Engineer: The target is the RodZ-like C-terminal domain of a bacterial cytoskeleton protein: MATPSPSEAVKRPQIPAKYVLTVSAQEDSWIKVSIDQGTPSEHTLKAGGQIRLEGQNGFNLLIGNAGGIRLNLDGKPVQVPGKRGEVVNLHLP

The starting nanobody is: QVQLVESGGGLVQAGGSLRLSCAASGFADSIEAMAWYRQAPGKEREWVAAIIIEFRETRYADSVKGRFTISRDNAKNTVYLQMNSLKPEDTAVYYCNVFVFSGSKPFRRYWGQGTQVTVSA

The two are predicted to dock like this:
Amino acid sequence: MATPSPSEAVKRPQIPAKYVLTVSAQEDSWIKVSIDQGTPSEHTLKAGGQIRLEGQNGFNLLIGNAGGIRLNLDGKPVQVPGKRGEVVNLHLP
Amino acid sequence: QVQLVESGGGLVQAGGSLRLSCAASGFADSIEAMAWYRQAPGKEREWVAAIIIEFRETRYADSVKGRFTISRDNAKNTVYLQMNSLKPEDTAVYYCNVFVFSGSKPFRRYWGQGTQVTVSA
Repeated sequence: MATPSPSEAVKRPQIPAKYVLTVSAQEDSWIKVSIDQGTPSEHTLKAGGQIRLEGQNGFNLLIGNAGGIRLNLDGKPVQVPGKRGEVVNLHLP
Repeated sequence: QVQLVESGGGLVQAGGSLRLSCAASGFADSIEAMAWYRQAPGKEREWVAAIIIEFRETRYADSVKGRFTISRDNAKNTVYLQMNSLKPEDTAVYYCNVFVFSGSKPFRRYWGQGTQVTVSA
């Protein structure tokens, strides 16, 4: 008779993020993000939406609406270049 | 062998229409977005319109909203700018711009050679 195993996750070692990027959408917005030069991820954000991204070396962003996105890197606001509606790229830090 | 070829520019009277084309070829990686910019003599290059390819989302500068329409050919990698109700202040060289993801250089920009649009009063 097999004993039921408790669902106990082995504590994984975590490498603390060197950088925390918070992306806040002021308008419906699309971004693509490459974290640490890795495979890009797509994020479609509704107005008021927010995501938190963690990296060791940095972020490359493609921002589908420069005026619709606010960025915060490690608690500090980051200027997004370009005009409202403009597609821009940005490398952080 | 990456190429962006703009065409469709010319001389037109105010109130007229032109259709610009931008054909992109030689891109091994996917094009993420395409945009039109313009530069009038003595002025900085300014953004006009963009299309985000994956989502088919379009965006326009305020100065052209309601007059210009960006669109994409279903055959891919060709983008158009339909310009209606043209004004003398639309006179500029119009440039095609693409954003490309490459594994070694994320979201790199490429520019075309430009096509002249001249709108006479």

Where does it sit, numbering each chain sequentially?

Analyst: On a surface of strands and loops. Binder Phe99 and Phe107 pack around target Leu62, while Ile52 and Phe55 meet target Trp30. Binder Glu32 and Glu54 form salt bridges with target Lys32, and framework residues Tyr37 and Trp47 rest against target Glu86. All structures and outcomes here come from computation, not measurement.

Engineer: With that as the template, what does Phe55Tyr + Phe107Leu do?

Analyst: Predicted affinity is about the same, so the template stays. Tyr55 adds hydrogen bonds to target Trp30 and Glu42, but the smaller Leu107 gives up much of the ring's packing and the backbone hydrogen bond to target Asn89. Gains and losses may cancel.

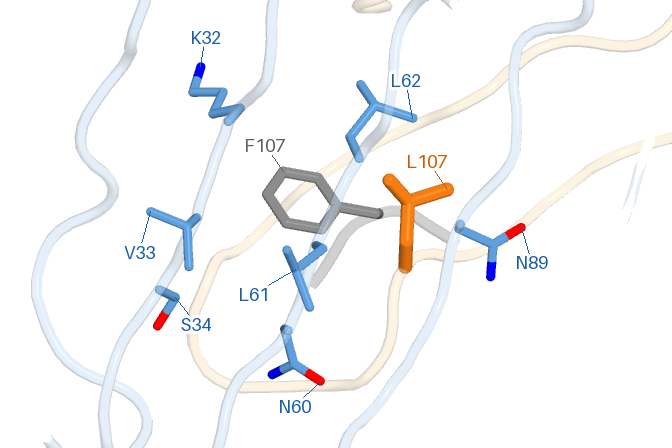
Phe107Leu near target Asn60, Leu62 and Asn89, with the old side chain gray, the new one orange and target residues blue. These views use one predicted model apiece and draw its polar contacts as dashes; the text goes by what most predictions agree on, which may be fewer bonds.

Engineer: And Phe99Tyr + Phe107Arg?

Analyst: The modelled interface holds level. Tyr99 trades packing on target Val88 and Asn89 for a hydrogen bond to the Val87 backbone. Arg107 only grazes Asn89, but binder Phe101 gains contact with target Lys32 and Val33, perhaps compensating.

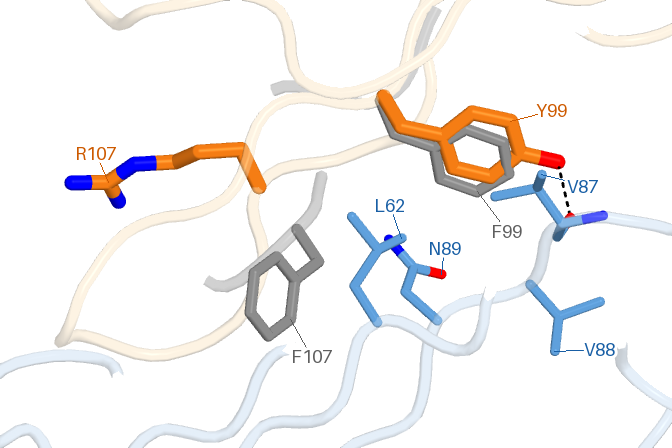
Phe99Tyr + Phe107Arg beside target Leu62, Val87 and Asn89, with the old binder overlaid on the new pose.

Engineer: What about Glu32Arg + Arg59Lys?

Analyst: Predicted affinity decreases. Lys59 packs against target Gly85, but binder Arg32 replaces the salt bridge to target Lys32 with two neighboring positive charges. That repulsion is the likelier cause.

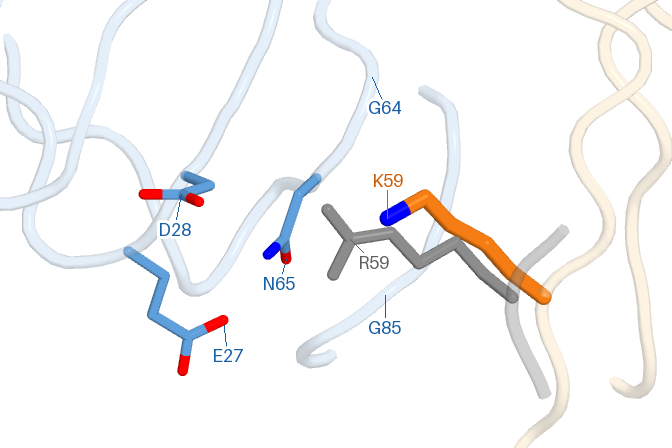
Arg59Lys near target Asp28, Asn65 and Gly85.

Engineer: How does Ala33Trp + Glu57Lys fare?

Analyst: The modelled interface deteriorates sharply. Trp33 packs on target Val87, which alanine only brushed, while binder Ile52 loses that contact. Lys57 shifts from the edge of target Trp30 to the edge of Thr44. Crowding by tryptophan is plausible, though the charge reversal could also matter.

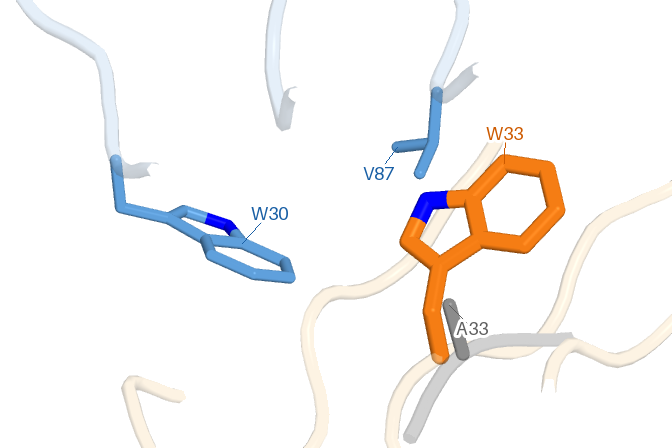
Ala33Trp with target Trp30 and Val87.

Engineer: And Phe99Leu + Gly103Thr?

Analyst: Predicted affinity hardly moves. Leu99 keeps target Leu62 and Asn89 but lets go of Val87 and Val88, so a smaller hydrophobic group seems tolerable. Thr103, like glycine, just skims target Gln37.

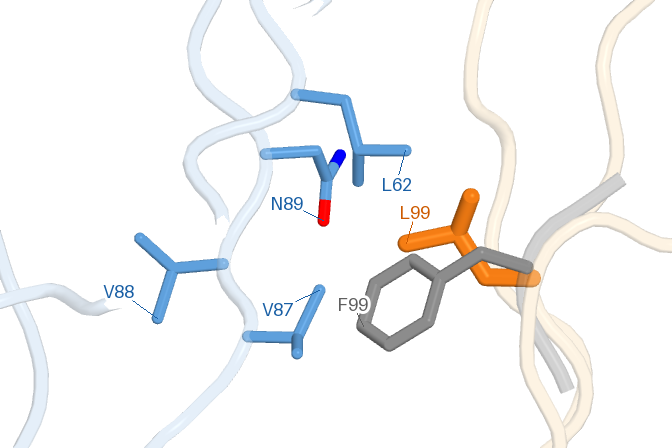
Phe99Leu among target Leu62, Val87, Val88 and Asn89.

Engineer: What happens with Glu54Arg + Phe101Leu?

Analyst: Predicted affinity increases, and this variant becomes the template. Glu54 paired with target Lys32 but lay close to the similarly charged Glu42. Arg54 forms a salt bridge with Glu42 instead, while Leu101 keeps the contact with target Pro40. Turning repulsion into attraction probably helps, although the changes come together.

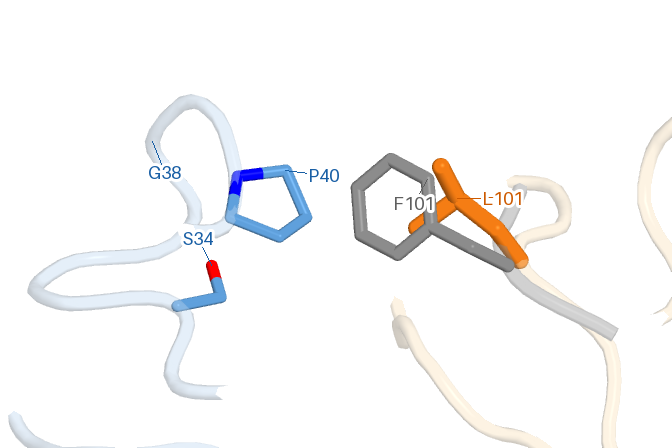
Phe101Leu near target Ser34, Gly38 and Pro40.

Engineer: What does Ala33Asp + Arg109Gly do?

Analyst: Predicted affinity is far lower, and no reliable pose emerges, so the new contacts are unknown. In the template, Ala33 lies beside target Val87 and Arg109 hydrogen-bonds to that valine's backbone. A charge next to a hydrophobic side chain could be costly, as could a more flexible loop.

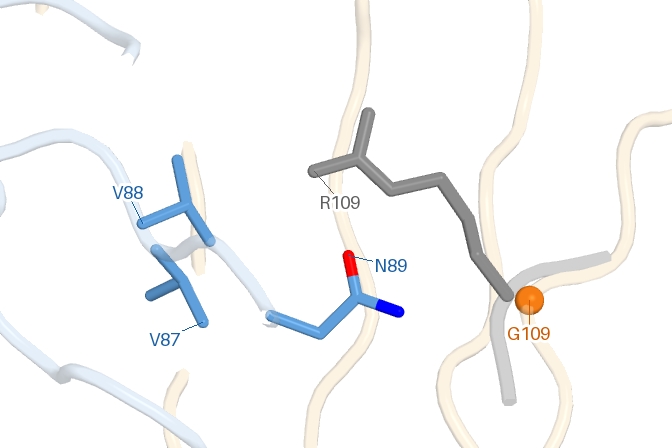
Arg109Gly near target Val87, Val88 and Asn89, with the variant overlaid on the earlier pose.

Engineer: And Ala50Ile + Arg54Tyr?

Analyst: The modelled interface deteriorates. Ile50 gains packing on target Val87, but uncharged Tyr54 has only a glancing contact with Glu42, and binder Arg109 loses its bond to Val87. The extra packing apparently cannot make up for the missing salt bridge.

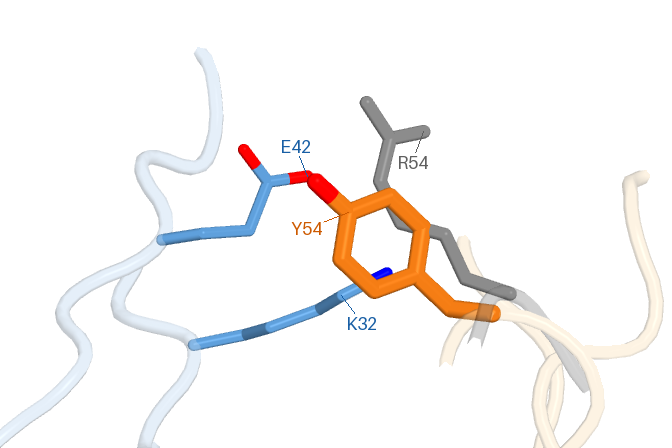
Arg54Tyr with target Lys32 and Glu42.

Engineer: How about Ile52Trp + Phe107Leu?

Analyst: Predicted affinity decreases steeply. Trp52 keeps target Trp30 but exchanges Val87 for Gly64, and Leu107 packs only against Asn60 and Asn89. Leu107 was tolerated earlier, so suspicion falls on the bulk at 52, though the background differs.

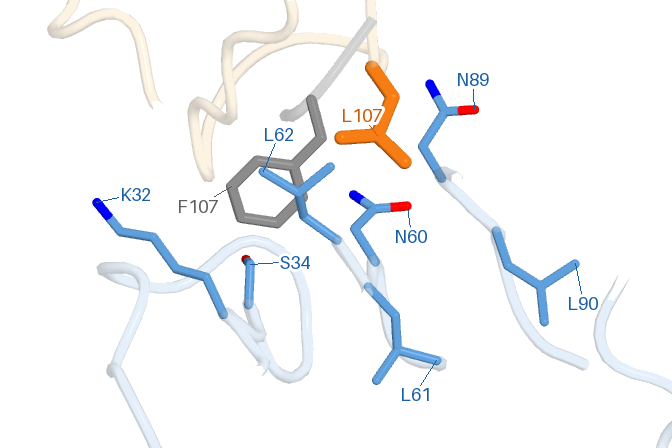
Phe107Leu near target Asn60, Leu62 and Asn89.

Engineer: What about Arg54Asn + Phe107Tyr?

Analyst: Predicted affinity is lower. Tyr107 retains much of the ring's packing, without the backbone bond to target Asn89. Neutral Asn54 hardly reaches target Glu42, which again suggests that the positive charge matters.

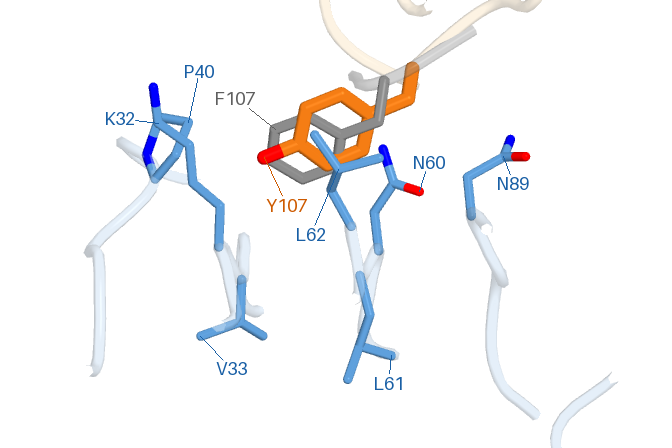
Phe107Tyr among target Lys32, Asn60, Leu62 and Asn89.

Engineer: And Phe55Tyr + Leu101Phe?

Analyst: The modelled interface is essentially unchanged. Tyr55 hydrogen-bonds to target Glu42 and Phe101 adds packing on Lys32 and Ser34, while binder Arg109 loses its bond to Val87. Restoring Phe101 at no evident cost fits Arg54 being behind the earlier gain.

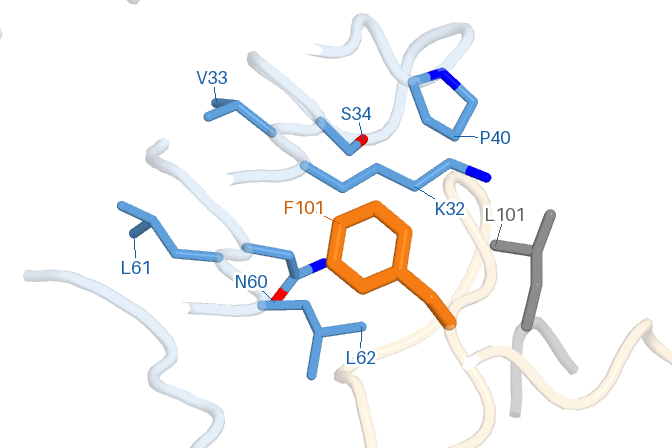
Leu101Phe near target Lys32, Ser34 and Pro40.

Engineer: What comes of Ser104Leu + Phe107Asn?

Analyst: Predicted affinity stays about level, and the template stands. Leu104, like serine, sits at the fringe by target Gln37. Asn107 sheds much of the ring's packing but hydrogen-bonds to the target Leu61 backbone, and binder Leu101 picks up Val33 and Asn60, possibly covering the loss.

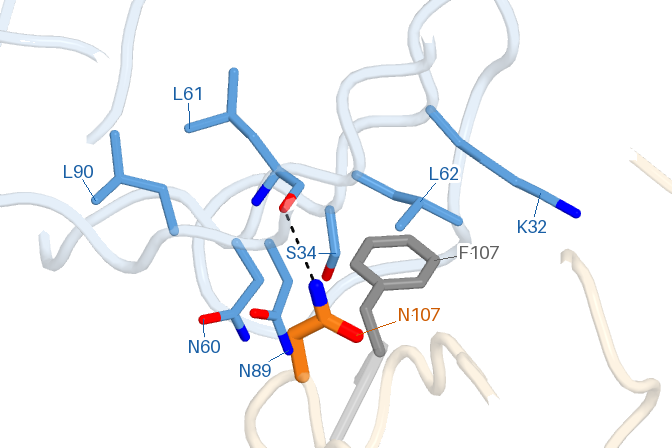
Phe107Asn near target Asn60, Leu61 and Asn89.

Engineer: And Phe107Gln + Arg108Thr?

Analyst: The modelled interface improves, making this the template. Gln107 has no lasting contact with the target, unlike the well-packed phenylalanine. However, Thr108 hydrogen-bonds to target Asn89 where Arg108 had no stable partner, and binder Arg109 moves its bond from Val87 to Asn89. This polar grip may outweigh the lost packing.

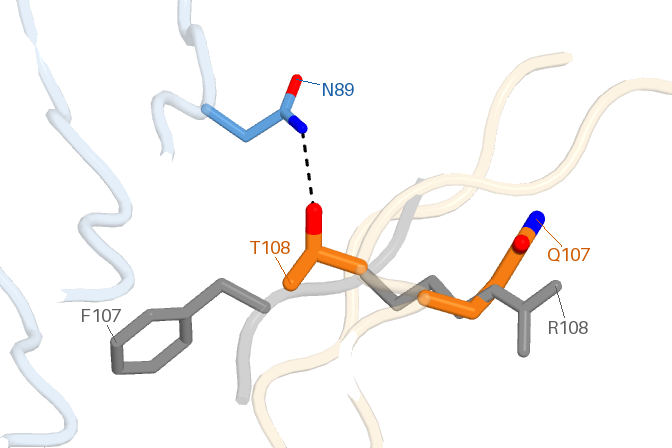
Phe107Gln + Arg108Thr by target Asn89, with the old binder overlaid on the new pose.

Engineer: How does Gly103Ser + Thr108Tyr fare?

Analyst: Predicted affinity decreases. Ser103 stays peripheral, near target Gln37 and Pro40. Tyr108 packs on Asn60 and Asn89, but the hydrogen bonds from binder positions 108 and 109 to Asn89 disappear. A large ring seems a poor substitute for them.

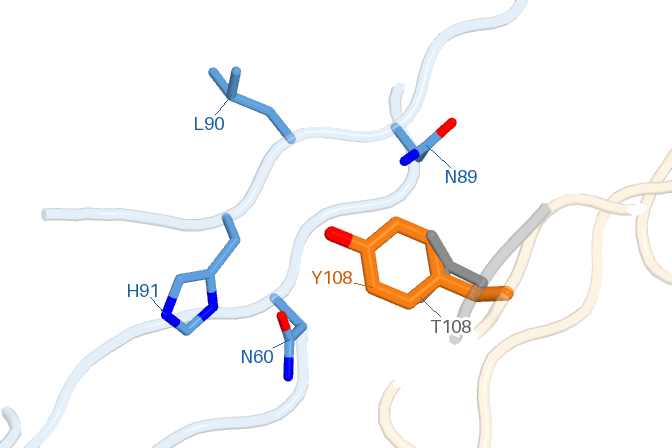
Thr108Tyr near target Asn60, Asn89 and His91.

Engineer: What about Phe55Ile + Gln107Phe?

Analyst: Predicted affinity is higher, so the template takes both changes. Ile55 still packs on target Trp30. Phe107 regains its place against Lys32, Val33, Pro40 and Asn60 through Leu62, along with the backbone bond to Asn89. That recovered packing is a plausible reason, though Ile55 may contribute.

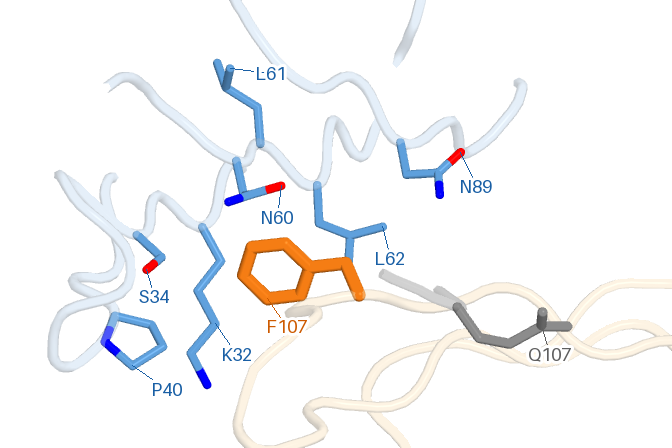
Gln107Phe among target Lys32, Pro40, Leu62 and Asn89, with the old binder overlaid on the new pose.

Engineer: And Ile52Ala + Ser104Thr?

Analyst: The modelled interface deteriorates. Ala52 still touches target Trp30 but loses Gly64, and Thr104 remains marginal at Gln37. Binder Glu57 gains a hydrogen bond to Trp30, yet alanine probably leaves too much space unfilled.

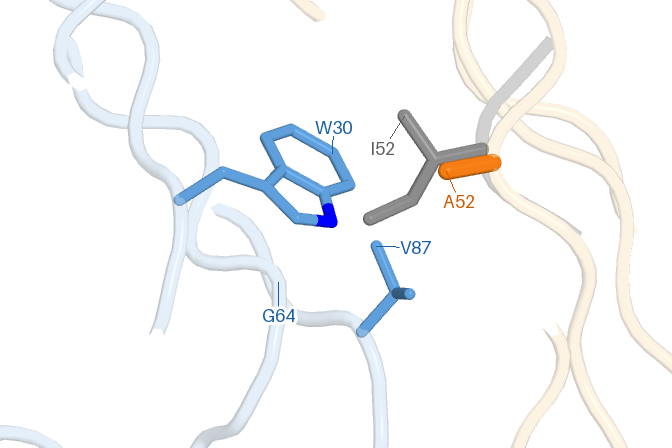
Ile52Ala with target Trp30, Gly64 and Val87.

Engineer: Which design is best overall?

Analyst: The one carrying Glu54Arg + Phe55Ile + Phe101Leu + Arg108Thr. Its modelled interface is confident, and its predicted affinity is far higher than at the start: QVQLVESGGGLVQAGGSLRLSCAASGFADSIEAMAWYRQAPGKEREWVAAIIIRIRETRYADSVKGRFTISRDNAKNTVYLQMNSLKPEDTAVYYCNVFVLSGSKPFTRYWGQGTQVTVSA

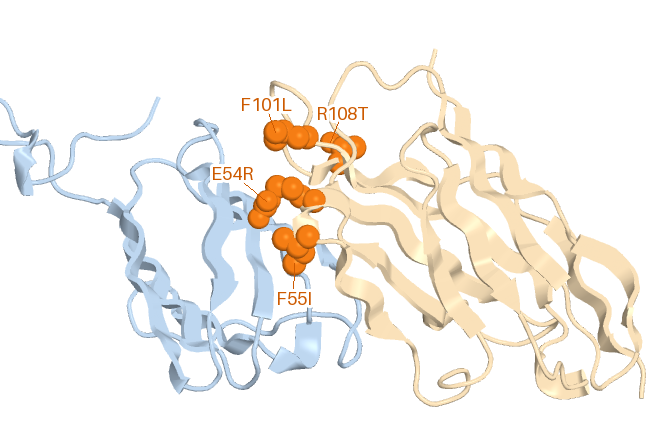
The whole final complex, with the target pale blue, the binder pale orange and side chains that differ from the start as orange spheres.

Engineer: So what does this target want from a binder?

Analyst: The predictions favor matched charges, with binder Glu32 facing target Lys32 and binder Arg54 facing target Glu42. They also favor hydrophobic cover: binder Phe99 and Phe107 around target Leu62, Leu101 on Pro40, and Ile52 and Ile55 on Trp30, while framework Tyr37 and Trp47 hold target Glu86. Position 107 packs most broadly as phenylalanine but tolerates several alternatives. Threonine is favored at 108, though its bond to target Asn89 is not evident in the final model.

Because the changes come in pairs, the warnings are inferences. Avoid a positive charge at binder 32, a neutral residue at 54, and anything much larger or smaller than isoleucine at 52. Keep 33 small and uncharged, and be wary of tyrosine at 108 or glycine at 109.